The target is a DUF3293 domain-containing protein from Actinomycetes, or possibly one domain of it. The site spans several strands and adjoining loops, mixing aromatic and charged side chains.

Target sequence: MAHEHSDFQWTASSTLAQCTQGDYPWQHYLQTAVEFEGDRQAGTVWPVDCGEIGCEQPPLGPLHIITTVQPDSNPTSAENLARMAVLDHELQTAGIASITAIGVSFDGTHREESRAVFGLDDGQARALGLRFGQVAIFGWRGPRWSLLACATDRQEHRRWRWESLTTQ

The binder is a nanobody, starting from: QVQLVESGGGLVQAGGSLRLSCTASGRTDSIRLMAWFRQAPGKEREFLATVSVRGGLAYYMDSVKGRFTISRDKGKNTVYLQMDSLKPEDTAVYYCTATLSSRDGELYWGQGTQVTVSS

Structure prediction before any mutation:
């Protein structure tokens, strides 16, 4: 099944920019934890408020979190799943490493499949997010968890805590 | 597969305190987070606070931050909501939830416990 980027409609950059102008959906992104599954690095990163004690050394990364689910769409629709395959193919073709990551709301009511993407700087990651119709992406580097708008220069930074699934 | 039982609700005067408890049973080793919601008559259900089960990280909505404290007892699969400085507008049915660390993120709800704050 060989889907290409041009087989899909993507949210226009002007719409993405408008989505960064207020609290919605920005505040929902700030209330998002990210789960990683896998043999060695399973766990969840939790953004915490400024002033909370955070960690310094991520168990993974540096990385960015990018999805292809379009704003206000059903994350489990067949169309959004097919959009993810386009991202996977483009990353593979470019030799860019990625693993599955899942965004989860703090209230436990919403989940959204994403990719943790390695080896990009913030500008490259934002451009990739823009190409795939994203209002914002996450960045994770050192003590900083970042929310980065793709179509504007809005950013917010948080400390973070790691909750390992392994009981070592 | 997870059952949640809330307790500790009741009638209290404004300015008072209550402590709600929620005990999970069944497939509790896969619970990722537990949270509290409330619903006042004629209103939509409102998320209040969550705590991560393994790490104990807590988050609060602004409406209750500073007055409510969520905590857990690892040994008993119990989460608590300490409610201080209660106001009449806190009157609601309070629900406990648990979200599993499954692929689908299964969400379970308790039956709810009534909290009534008199002026």
């Amino acid at each position: 099944m060989a889907h290409e980027h041009s087989d899909f409609q993507w949210t226009a950059s002007s719409t993405l920019a408008q989505c960064t102008q207020g609290d919605y959906p920005w505040q929902h992104y700030l209330q998002t934890a990210v789960e990683f599954e896998g043999d060695r690095q399973a766990g969840t990163v939790w953004p915490v408020d400024c002033g909370e004690i955070g960690c310094e050394q991520p168990p993974l990364g540096p990385l960015h979190i990018i999805t292809t689910v379009q704003p206000d769409s059903n994350p489990t629709s067949a169309e959004n799943l097919a959009r993810m395959a386009v991202l996977d193919h483009e990353l593979q073709t470019a030799g860019i490493a990625s693993i599955t990551a899942i965004g989860v709301s703090f209230d436990g009511t919403h989940r959204e499949e994403s990719r943790a993407v390695f080896g990009l700087d913030d500008g490259q990651a934002r451009a990739l997010g823009l190409r795939f119709g994203q209002v914002a992406i996450f960045g994770w580097r050192g003590p900083r968890w970042s929310l980065l708008a793709c179509a504007t220069d809005r950013q917010e930074h948080r400390r973070w805590r790691w909750e390992s699934l392994t009981t070592q | 597969q997870v059952q949640l039982v809330e307790s500790g609700g009741g009638l209290v005067q404004a300015g008072g305190s209550l402590r709600l408890s929620c005990t999970a049973s069944g497939r509790t080793d896969s619970i990722r987070l537990m949270a509290w919601f409330r619903q006042a008559p004629g209103k939509e259900r409102e998320f209040l606070a969550t705590v991560s089960v393994r790490g104990g990280l807590a988050y609060y909505m602004d409406s209750v931050k500073g007055r409510f404290t969520i905590s857990r007892d690892k040994g008993k699969n119990t989460v608590y909501l300490q409610m201080d400085s209660l106001k009449p507008e806190d009157t609601a049915v309070y629900y406990c939830t648990a979200t599993l660390s499954s692929r689908d993120g299964e969400l379970y709800w308790g039956q709810g416990t009534q909290v009534t704050v008199s002026s």

All structures and outcomes here are computed, and none comes from a measurement. Numbering is sequential along each chain, not by an antibody scheme, and residues are the binder's unless labelled as the target's.

At the start, Leu33, Ser52 and Leu57 surround target Trp46, while Phe47, Thr50 and Tyr59 meet target Phe106. Arg32 forms a salt bridge with target Glu35, and CDR3 lies along target Gly108, Thr109 and Arg111.

Arg54Leu/Asp104Asn/Leu107Arg on the binder: predicted binding down against the start. Leu54 still touches target Leu165 but loses hydrogen bonds to target Glu163 and Ser164. Asn104 makes no lasting contact, and Arg107 adds a hydrogen bond to the backbone of target Gly108. No single mutation can be blamed, and none is kept.

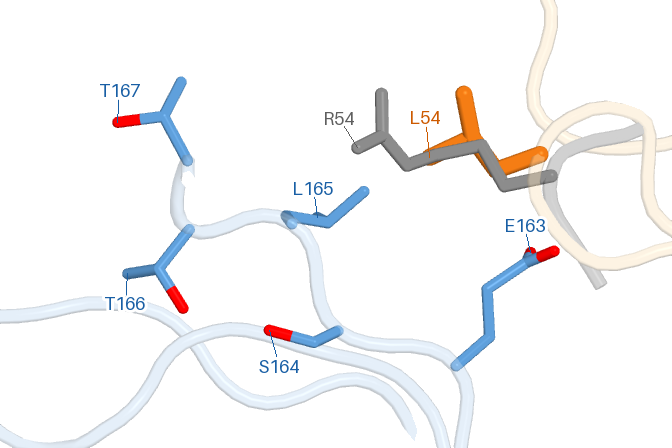
Arg54Leu beside target Glu163, Ser164 and Leu165, with the old side chain gray, the new one orange and target residues blue. Only one of the repeated predictions is pictured each time, with dashes for its possible hydrogen bonds; some don't hold up in repeat predictions, and the text doesn't count them.

Gly55Pro renders the binder less sticky in the model, so the start remains the best design so far. A backbone hydrogen bond to target Glu163 gives way to simple packing. Proline lacks an amide hydrogen and restricts the backbone, which may not suit this part of CDR2.

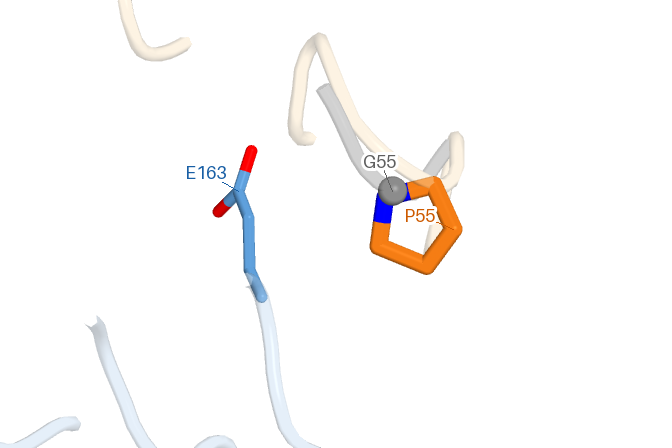
Gly55Pro beside target Glu163.

With Thr50Val/Arg54Ile, recognition of the target is predicted to improve, and both mutations carry forward. Val50 loses threonine's hydrogen bond to the backbone of target Phe106 and only grazes that residue and target Trp46. Ile54 keeps target Leu165 but sheds arginine's hydrogen bonds, and the salt bridge from Lys65 to target Asp49 disappears. These losses do not explain the gain.

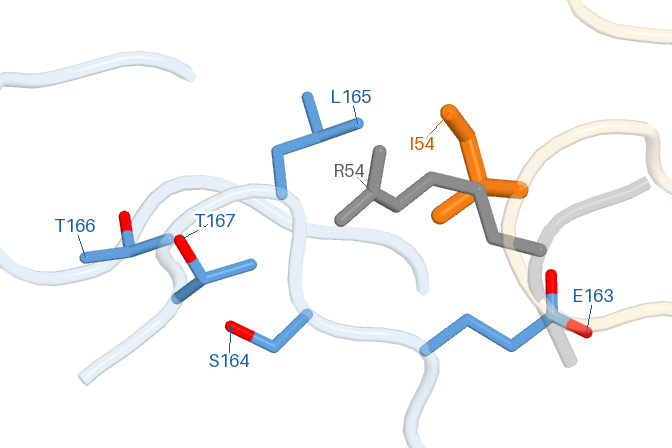
Arg54Ile beside target Glu163, Ser164 and Leu165.

The Gly55Thr variant is expected to bind far less avidly than the best design so far. Glycine's backbone hydrogen bond, here to target Arg161, is replaced by bonding and packing with target Glu163. Lys65 regains its salt bridge, but Ile54 leaves target Leu165 and Thr99 loses a hydrogen bond to target Gly108. A side chain here may distort the loop. Glycine stays.

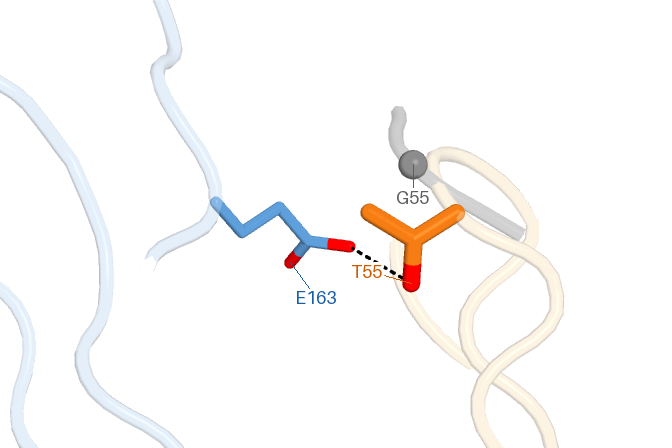
Gly55Thr beside target Glu163.

Tyr59His/Leu100Thr on the binder: computed binding down, and neither is kept. His59 retains target Phe106 but loses tyrosine's reach to target Val48, while Thr100 brushes target Arg111 where leucine had no stable partner. Thr99 again loses its hydrogen bond. Added salt bridges, Lys65 to target Asp49 and Arg103 to target Glu113, apparently do not compensate.

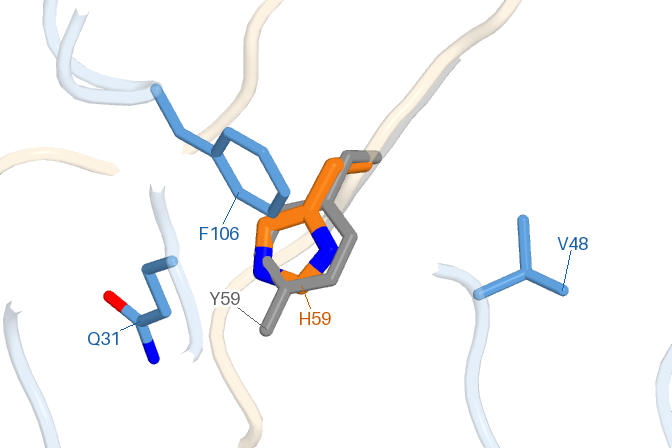
Tyr59His among target Gln31, Val48 and Phe106.

Gly55Tyr/Leu100Phe/Asp104Gly makes the modelled binder far less sticky and is dropped. Of the three original residues, only Gly55 has a firm contact, with target Arg161. The variant cannot be placed reliably on the target, so its contacts are unknown. Losing Gly55 is a plausible cause, given the single mutations there.

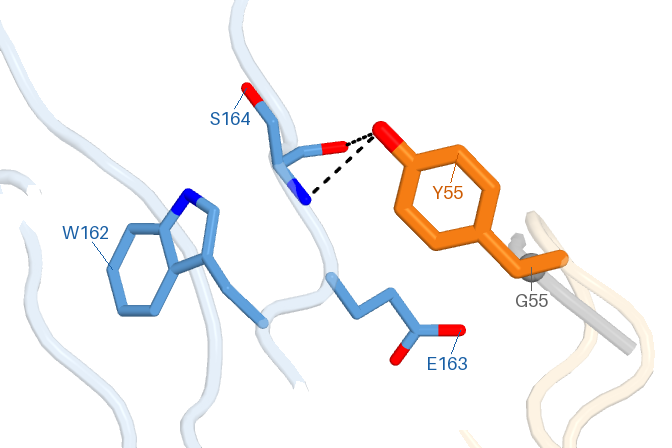
Gly55Tyr near target Trp162, Glu163 and Ser164.

Should Ser102Trp be made, predicted recognition deteriorates. In CDR3, serine only skims target Arg111, whereas tryptophan rests against both it and target Ile102, and Gly105 gains a backbone hydrogen bond to that arginine. The added contacts do not account for the decline, though bulk may strain the loop. The mutation is left behind.

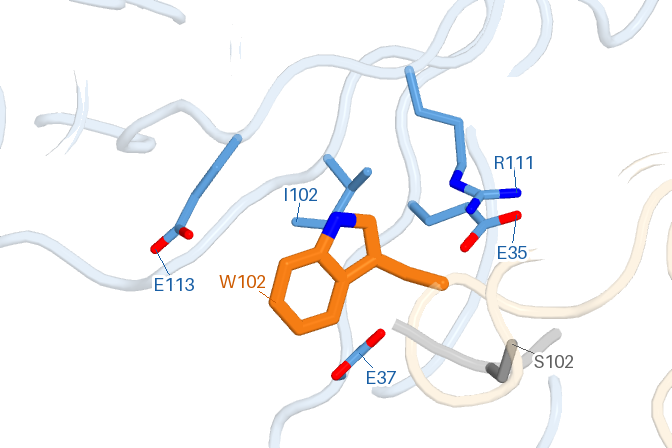
Ser102Trp near target Ile102, Arg111 and Glu113.

The binder with Leu57Ile is expected to bind more avidly and becomes the best design so far. Both isomers lie against target Trp46 and Arg161. Position 57 loses a backbone hydrogen bond to target Glu163, while Ile54 gains packing on that glutamate. Branching nearer the backbone may seat CDR2 better against these strands.

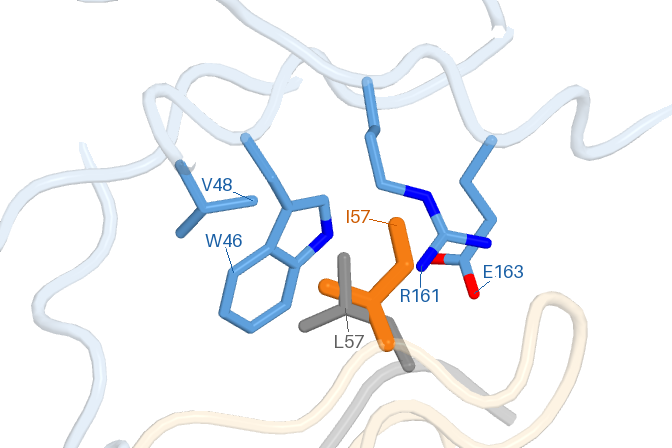
Leu57Ile among target Trp46, Val48, Arg161 and Glu163.

Arg32Leu/Ser102Gly/Leu107Gln on the binder: predicted binding up, and all three carry forward. In CDR1, Arg32 by now touches only target Leu165, whereas Leu32 nestles among target Glu35, Thr44, Trp46 and Val104, a partly hydrophobic patch that plausibly suits leucine. Gly102 keeps the backbone hydrogen bond that Ser102 now makes to target Arg111 and adds one to target Glu35. Gln107 trades packing on target Thr109 for target Gly108 and bonds to the backbone of target Asp107. Lys65 also regains its salt bridge. The credit cannot be divided among the mutations.

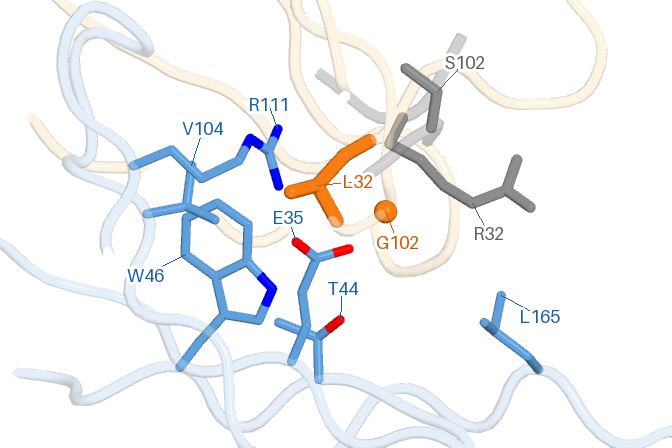
Arg32Leu/Ser102Gly with target Glu35, Thr44, Trp46, Val104 and Arg111.

Leu32Thr/Ser101Gln/Arg103Pro leaves the binder less sticky in the prediction and is not kept. Thr32 loses leucine's whole patch, and Gln101 merely exchanges faint contacts. Pro103 gives up packing on target Ile102 and the salt bridge to target Glu113. Backbone bonds from Leu100 to target Arg111 and Gly102 to target Glu35 also vanish, so either CDR1 or CDR3 could be responsible.

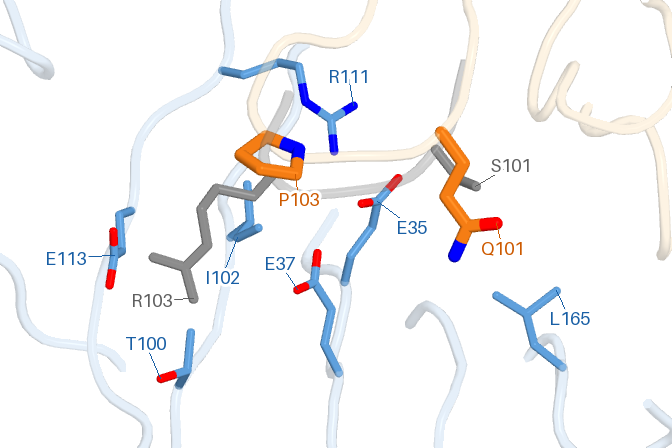
Ser101Gln/Arg103Pro with target Glu35, Ile102, Arg111, Glu113 and Leu165.

With Leu32Arg/Ile57Phe/Gln107Leu, recognition is predicted to deteriorate sharply. Arg32 finds no stable partner in leucine's patch, and Leu107 returns to target Thr109. Phe57 additionally reaches target Val48, but Val50, Ser52 and Ile54 lose their packing on target Phe106, Trp46 and Glu163, respectively. The larger ring may displace its CDR2 neighbours, although its effect is not isolated. The variant is discarded.

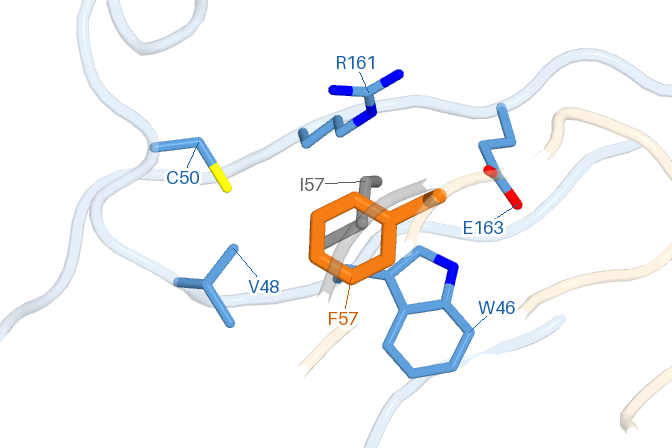
Ile57Phe among target Trp46, Val48, Arg161 and Glu163.

The Leu33Met/Leu100Thr/Gln107Leu variant is expected to bind about as avidly as the best design so far, which stays in place. Met33 keeps target Trp46 and adds target Phe106, while Thr100 preserves the backbone bond to target Arg111. Leu107 swaps glutamine's hydrogen bond for packing on target Thr109, and Leu32 loses target Val104. Small gains and losses may cancel.

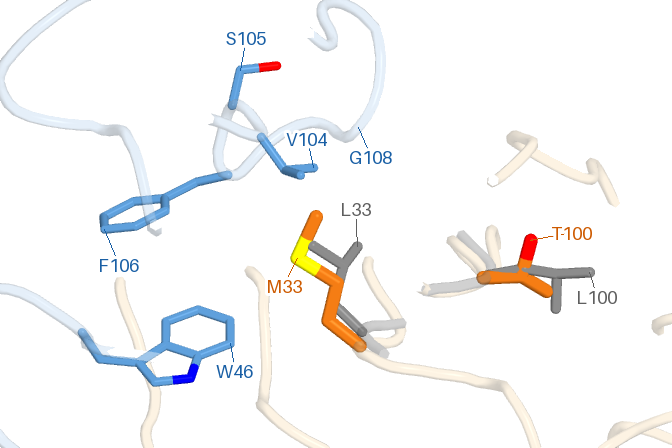
Leu33Met/Leu100Thr with target Trp46, Val104, Phe106 and Gly108.

Leu32Tyr/Arg103Asn on the binder: modelled binding down, with neither retained. Tyr32 hydrogen-bonds to target Glu35 and Thr44 but abandons target Trp46 and Val104. Asn103 replaces arginine's packing and salt bridge with a backbone bond to target Arg111, while Tyr59, Leu100 and Gly102 lose hydrogen bonds. The new polar contacts seem a poor exchange.

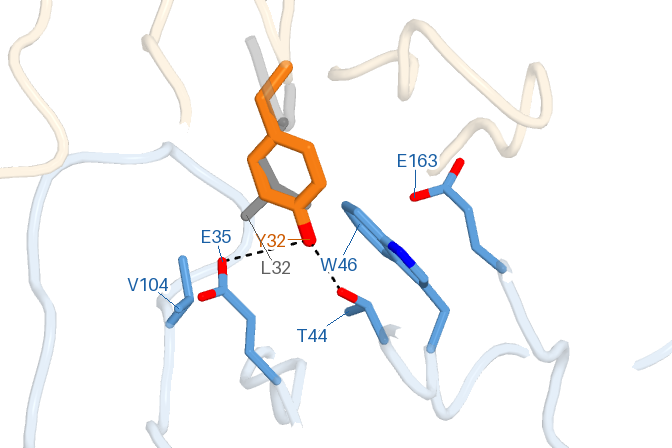
Leu32Tyr among target Glu35, Thr44, Trp46 and Val104.

Ile54Val renders the binder about equally sticky in the model, and isoleucine stays. The shorter valine holds target Glu163 but no longer reaches target Leu165, suggesting that this contact contributes little.

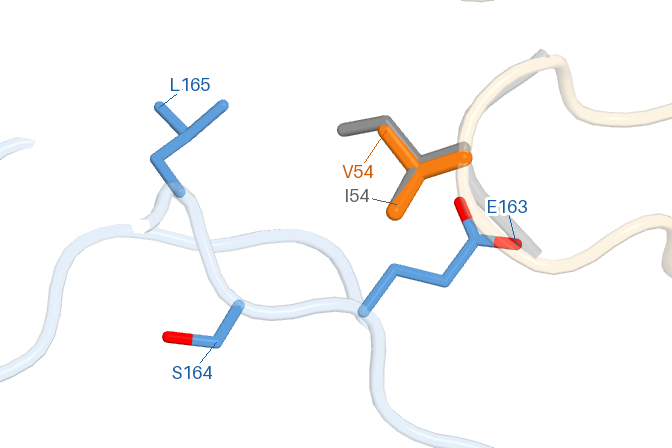
Ile54Val beside target Glu163, Ser164 and Leu165.

Should Ile54Arg/Ser101Arg be made, predicted recognition continues essentially unaltered, so neither is adopted. Arg54 keeps isoleucine's packing and adds hydrogen bonds to target Glu163, Ser164 and Thr167. Arg101 leans on target Leu165, where serine only grazed target Glu35 and Arg111, while Ile57 and Gln107 lose some packing. Position 54 appears tolerant, although the paired mutation could mask a cost.

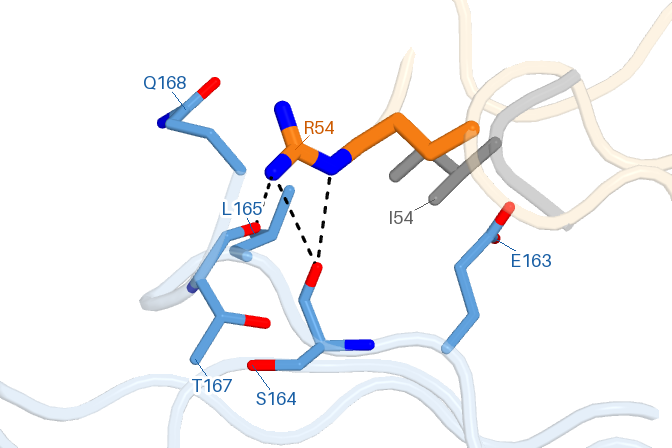
Ile54Arg beside target Glu163, Ser164, Leu165 and Thr167.

The best design overall carries Arg32Leu/Thr50Val/Arg54Ile/Leu57Ile/Ser102Gly/Leu107Gln. Its interface is confidently modelled, and its predicted binding is far better than the start's.

Final sequence: QVQLVESGGGLVQAGGSLRLSCTASGRTDSILLMAWFRQAPGKEREFLAVVSVIGGIAYYMDSVKGRFTISRDKGKNTVYLQMDSLKPEDTAVYYCTATLSGRDGEQYWGQGTQVTVSS

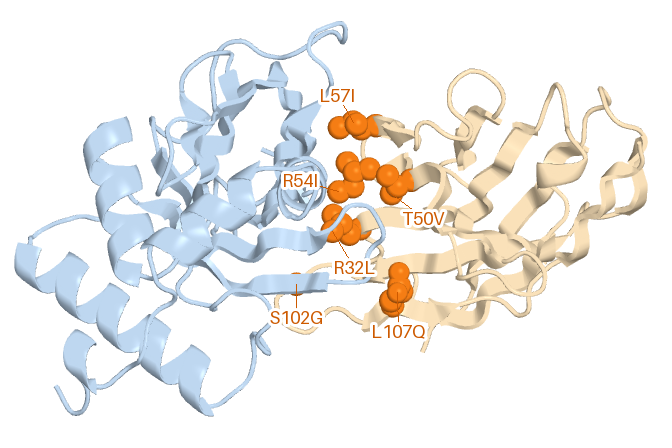
The final complex, with the target pale blue, the binder pale orange and side chains that differ from the start as orange spheres.

The predictions favor moderately sized aliphatic side chains around target Trp46: Leu32, Leu33 (or perhaps methionine) and Ile57, the only improvement traced to a single mutation. Phe47, Val50 and Tyr59 cover target Phe106, and Phe37 meets target Asp107. Glycine is preferred at 55, and a small residue at 102, where the CDR3 backbone bonds to target Glu35 and Arg111. Arg103 supplies a positive charge opposite target Glu113. Positions 54 and 107 look more permissive.

The predictions disfavor replacing Gly55 and placing tryptophan at 102. On evidence from combined mutations only, they also argue against polar or charged residues at 32, phenylalanine at 57, histidine at 59 and removing Arg103. Extra contacts alone do not reliably improve predicted binding, which seems to depend more on each side chain fitting without disturbing its neighbours.